Substitutions in a minibinder for a ribonuclease P protein

The target, the ribonuclease P protein component from a Candidatus Falkowbacteria bacterium: MLRKENRIGLNKEFDRAFKLGQSFYGKILGIKCVPNNNDKNRFGILINTKVSKKAVVRNKIRREIREIIKARLESLKTGNDFVVIVFPLILDKNIQEIASEIDYALKRLRVVK

The starting 70-residue binder: EEIEERFKIFLSSIFEDFGVEDDPEDIEELLRIYRENDRVISEEFFELLAKILSKRNPDGKFEFELIEDQ

The predicted pose of the binder on its target:
Amino acid sequence: MLRKENRIGLNKEFDRAFKLGQSFYGKILGIKCVPNNNDKNRFGILINTKVSKKAVVRNKIRREIREIIKARLESLKTGNDFVVIVFPLILDKNIQEIASEIDYALKRLRVVK
Amino acid sequence: EEIEERFKIFLSSIFEDFGVEDDPEDIEELLRIYRENDRVISEEFFELLAKILSKRNPDGKFEFELIEDQ
């Protein structure tokens, strides 16, 4: 959650609420977004080994997320860096459900053309 | 500048999601790499980020993959 001392007494609490809309926090994954100094988008996928102790499972999840993202690159506004954070509940989802969550997240972040 | 301040908030948000306290030295090092790579996320950035997050989560390791728009 937000720490109040980091929001010290500023009209910028309202501005920070707007800027905090640069994060999507879902049940199976989170996506953080920040503008970059480039005309292209970049995505980093982070996954902890606690999600699954089996590397083949983690590799499958990364591959699925990579395919979902690559299929959408042309539909996205440019100039942002993203970090996708994988949560353990992703194991309960198939690729179509993961894609739907990513689509929803990207729309909520307002990065879809 | 404003771009770097936004990046600090971005980093703090990531640390918060993993229950990692903001260490000024870690944030400054990540910012230094960010600046050295033309203010975009990079392989070098993720290598350090994963190490920092893994240090605070000793029961698991963070792995990453970087996807660049072509």

The site centred on the target's sheet, including V34, L46, V83 and I85, which the binder's first and third helices covered. The binder's C-terminal strand paired with target residues F43 to I47, beside a basic helix carrying R58, R62 and R66. Every structure and effect described here was predicted by computer, not measured. Each mutant was compared with its parent, the best design up to then.

The first substitution was R6→K, in the binder's first helix, where arginine only grazed target V34 and P35. The predicted effect was positive. Lysine lay against target F18 and P35, perhaps fitting this nonpolar patch better than the bulkier guanidinium group. This mutant became the parent.

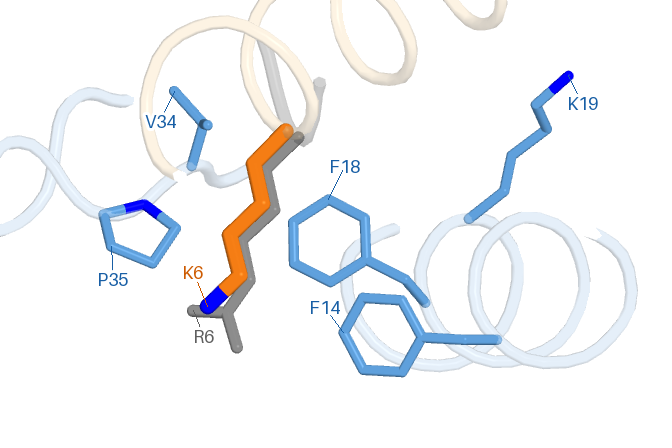
R6→K near target F18 and P35, with the old side chain gray, the new one orange and target residues blue. The close-ups each come from a single predicted structure, whose polar contacts are dashed; some don't hold up in repeat predictions, and the text doesn't count them.

F10→R and L53→M came together. F10, in the first helix, rested on target K32, C33, V34 and V83, while L53, in the third, just brushed target L46. The mutant scored far below the parent. Arginine hydrogen-bonded to target Q22 and the C33 backbone but left K32 and V83, and methionine remained peripheral. Trading aromatic packing for a charge was the likelier cause.

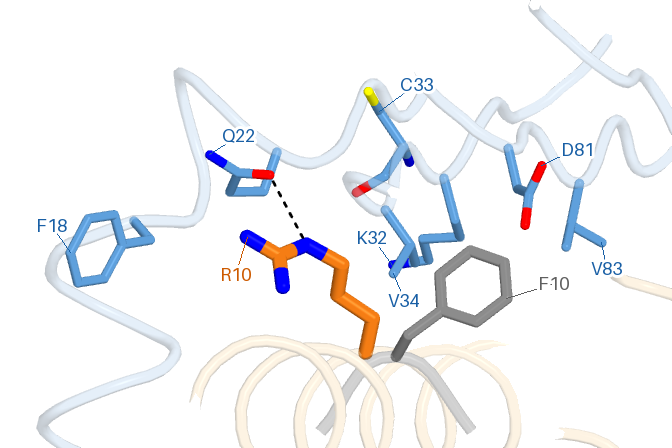
F10→R near target Q22, K32, V34 and V83.

Next came I3→M and E63→M. The binder's N-terminal I3 touched target N37, and E63, on the strand, paired with the target's I47 backbone and formed salt bridges to R58 and R62. Computed binding fell sharply, and the binder could not be placed reliably. Methionine cannot supply those salt bridges, a plausible explanation, although I3→M may have contributed.

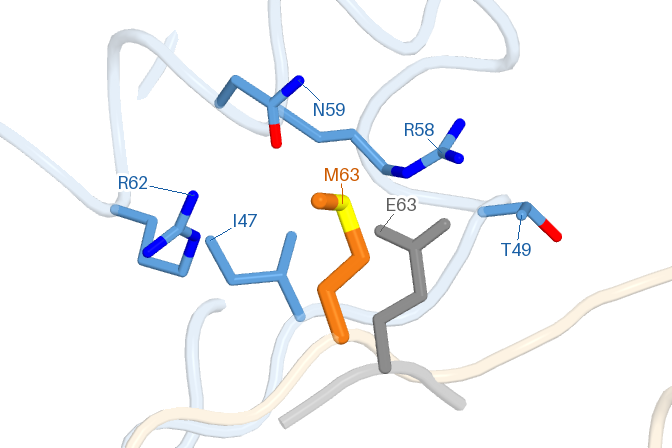
E63→M near target I47, R58 and R62.

F62→L and E63→W altered adjacent strand residues, the phenylalanine lying on target L46 and N48 and the glutamate facing the arginines. The modelled interaction got much weaker, again without a dependable binding arrangement. Removing the acid was common to this mutant and the previous one, suggesting that its charge mattered.

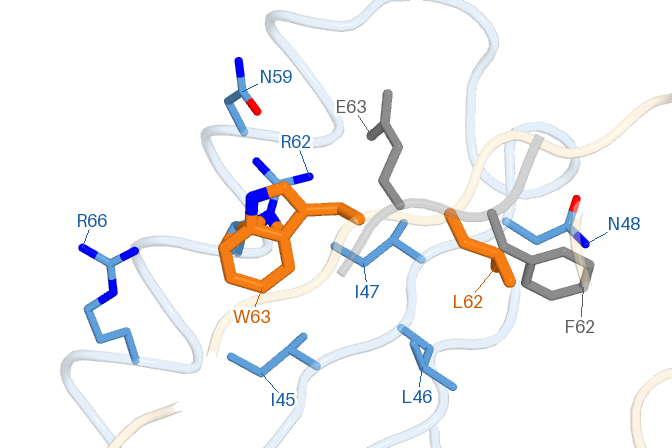
E63→W and F62→L near target L46, N48 and R62.

I41→N changed a binder loop residue that packed against target R42 and D81 and hydrogen-bonded to both through its backbone. The predicted effect was strongly negative. Asparagine still engaged R42 but lost D81. Isoleucine's branched, nonpolar shape may have held this loop in place.

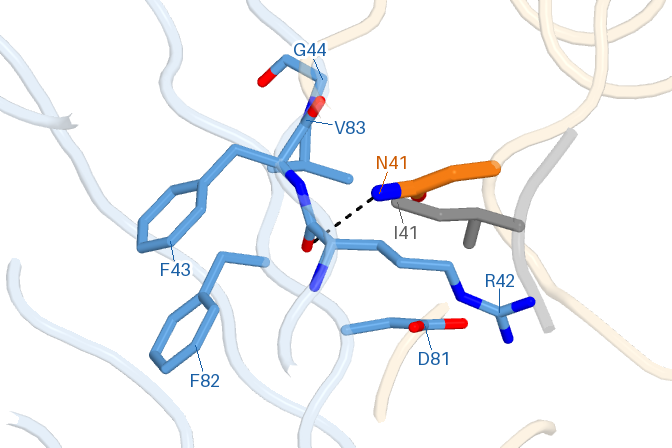
I41→N near target R42 and D81.

Another mutant combined F62→Y, I67→S and Q70→R. F62 contacted target L46 and N48, and the terminal Q70 made a backbone hydrogen bond to target K40. I67, on the strand, nestled among target F43, I45, R66, I69 and K70. The mutant scored far below the parent and yielded no trustworthy complex. Small, polar serine probably left that pocket unfilled, though none of these substitutions was tested alone.

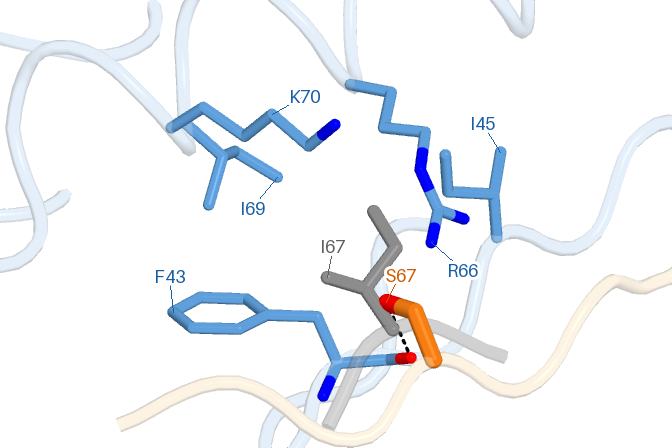
I67→S near target F43, I45 and I69.

F18→M and F62→L replaced the binder's first-helix ring on target L46 and I85 and its strand ring on L46 and N48. Computed binding went down steeply. Methionine reached only I85, while leucine kept the old contacts and added I47. Flat rings may cover this surface better, but their separate contributions were unclear.

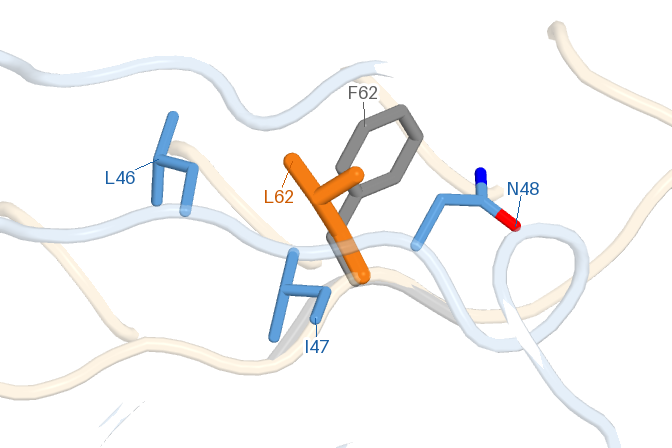
F62→L near target L46, I47 and N48.

R39→Y and E68→T followed. The binder's loop residue R39 scarcely met target N36 and D81, whereas strand residue E68 formed a salt bridge with target R42. This mutant was expected to be a weaker binder. Tyrosine gained packing and a backbone hydrogen bond with target N37, but threonine lost R42, and the missing charge pair may have outweighed that gain.

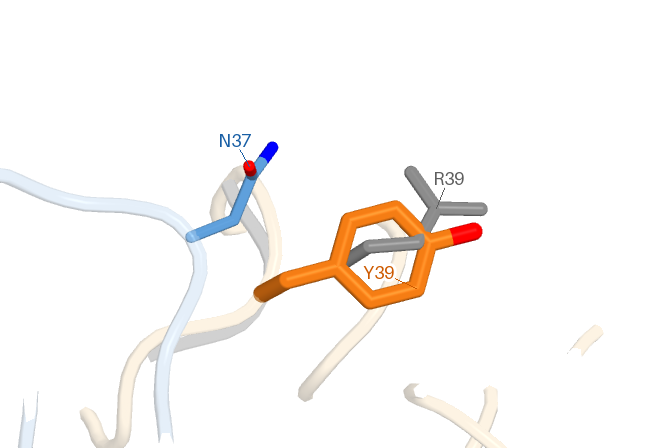
R39→Y beside target N37.

K6→L was paired with G60→Q. Binder K6 lay on target F18 and P35, and G60, in the loop before the strand, hardly reached target N48, T49 and K50. The modelled interaction got stronger. Leucine added target F14 to its nonpolar neighbours, while glutamine hydrogen-bonded to N48 and leaned on K50. Either could have helped, and both were carried forward.

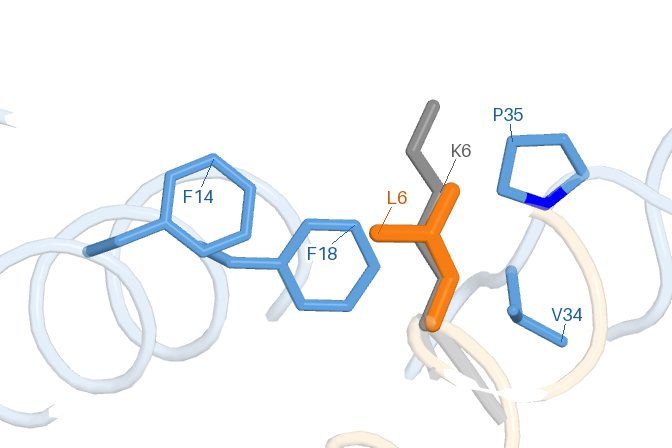
K6→L near target F14, F18 and P35.

I41→L returned to the binder's loop isoleucine, which in this parent touched target R42, F43 and D81. Computed binding dropped a long way. Leucine held only D81. Because the two side chains are isomers, this pointed to shape, probably branching next to the backbone, as a requirement beyond hydrophobicity.

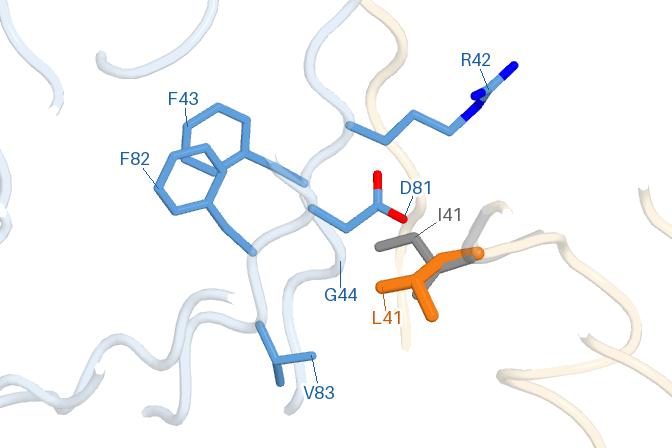
I41→L near target R42, F43 and D81.

E5→R, F18→Y and F46→M were made together. In the binder's first helix, E5 had no lasting contact and F18 covered target L46 and I85, while F46, in the third, sat on target G44 and V83. The mutant scored above the parent. Arginine formed a salt bridge with target D15, tyrosine preserved the ring's contacts, and methionine lay on G44 and L46. The new charge pair was a plausible but unisolated cause. All three entered the parent.

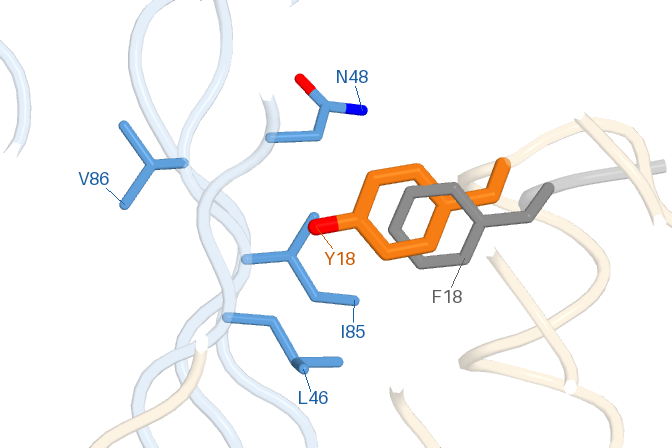
F18→Y near target L46 and I85.

E2→Q and F7→L changed the binder's first helix, where E2 made no persistent contact and F7 pressed on target V34. A much weaker binder was predicted. Glutamine also stayed clear of the target, and leucine only skimmed V34, suggesting that it was too short to replace the ring.

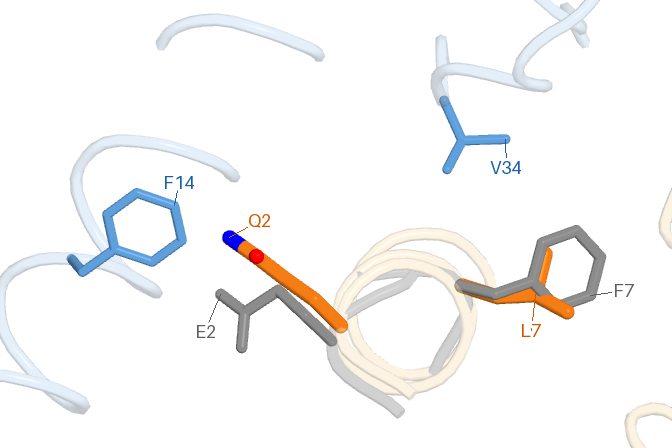
F7→L and E2→Q, with target F14 and V34.

I9→M accompanied I41→H. Binder I9, in the first helix, touched target D15, F18 and K19, and I41 held target R42 and D81. The predicted effect was heavily negative. Methionine kept the same neighbours. Histidine packed on R42 and D81 but lost the backbone hydrogen bond to R42, again suggesting that the loop depended on isoleucine's shape.

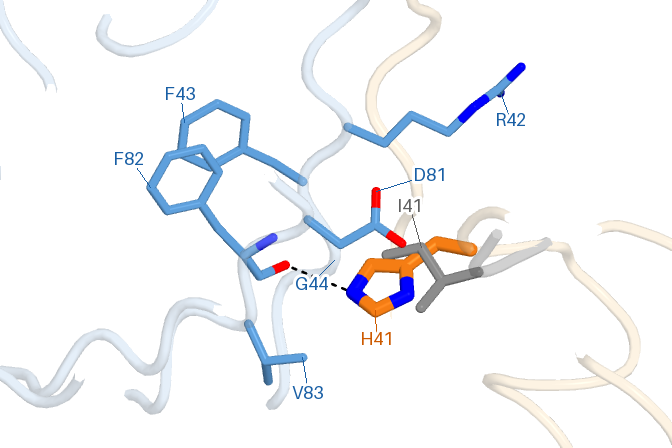
I41→H near target R42 and D81.

E16→D and D69→N came next. The binder's first-helix E16 formed a salt bridge with target K19, and D69, in the tail, paired with the target's N41 backbone and touched L73. Computed binding was essentially unchanged, so the parent stayed. Aspartate retained the salt bridge, while asparagine's contacts faded, apparently at little cost.

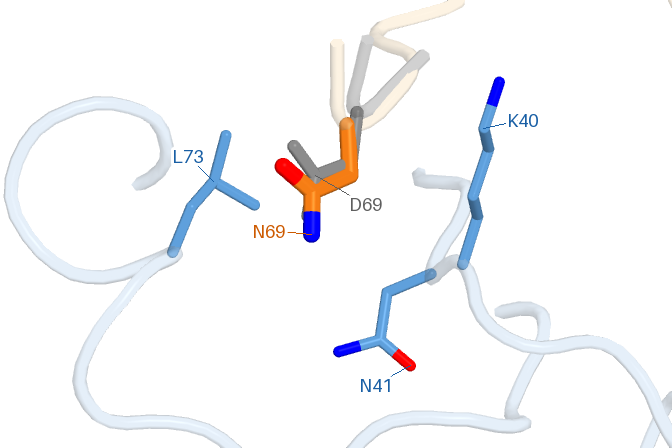
D69→N near target K40, N41 and L73.

F7→W enlarged the binder's ring on target V34. The modelled interaction got weaker. Tryptophan also reached target V83, but binder R5 and I9 lost target D15, and L6 lost target F18. The larger ring may have nudged the helix out of position.

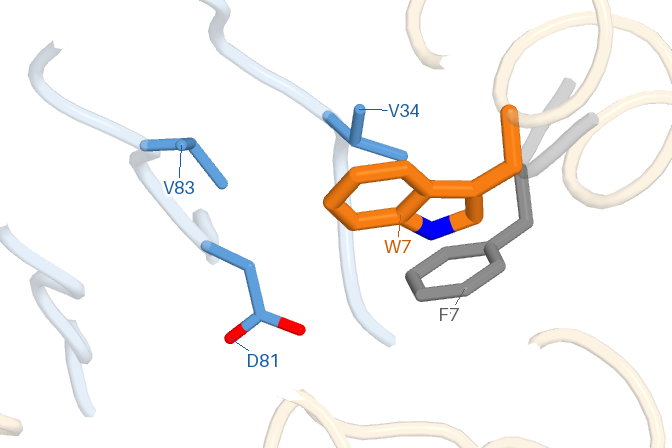
F7→W near target V34 and V83.

D17→T was combined with D69→N. The binder's first-helix D17 touched target Y25 and I85 and formed a salt bridge with K32, while D69 met target N41 and L73. The mutant scored about level with the parent and was not kept. Threonine hydrogen-bonded to K32 and packed on I85 and F87, perhaps compensating for the lost charge. Asparagine retained the backbone pairing with N41.

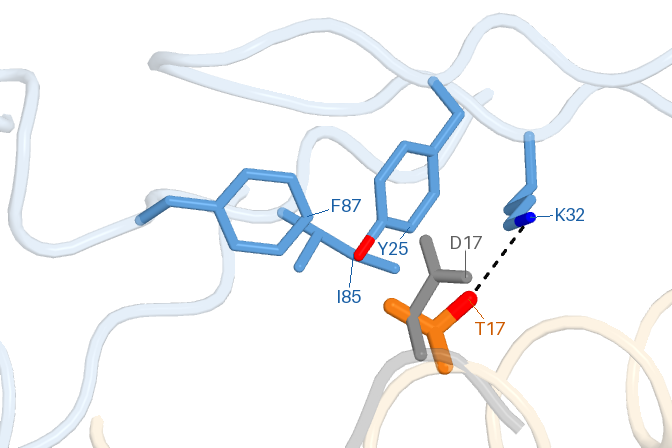
D17→T near target Y25, K32, I85 and F87.

The best design carried E5→R, R6→L (by way of lysine), F18→Y, F46→M and G60→Q. It had a confidently modelled interface and was expected to be a far stronger binder than the starting design.

Its sequence: EEIERLFKIFLSSIFEDYGVEDDPEDIEELLRIYRENDRVISEEFMELLAKILSKRNPDQKFEFELIEDQ

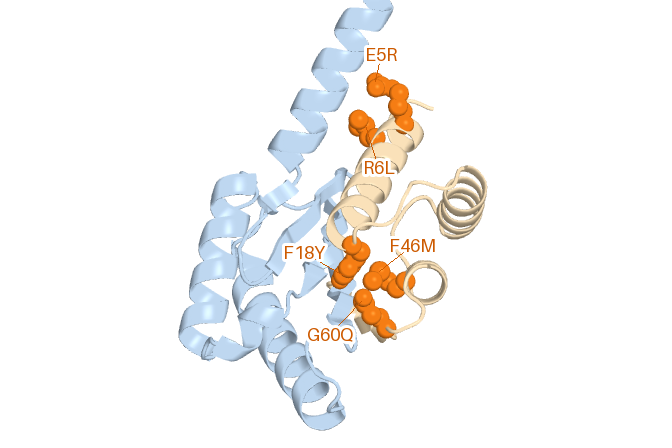
The final complex, with the target pale blue, the binder pale orange and side chains differing from the start as orange spheres.

For this target, the predictions favored a binder that covered the sheet with phenylalanines at positions 7 and 10 and aromatic rings at 18 and 62. Isoleucine at 41, against target R42 and D81, had particularly clear support. Along the paired strand, they favored isoleucine at 67 in the nonpolar pocket and acids at 63 and 68 facing target arginines, although that evidence came from combined substitutions. At the edges, the preferred design placed arginine at 5 near target D15, leucine at 6 on target F18 and glutamine at 60 by target N48. Binder positions 16, 17 and 69 appeared tolerant of modest changes. The predictions argued against resizing the ring at 7, putting a charge at 10, removing the strand's acids, making 67 small and polar, or replacing I41, even with leucine.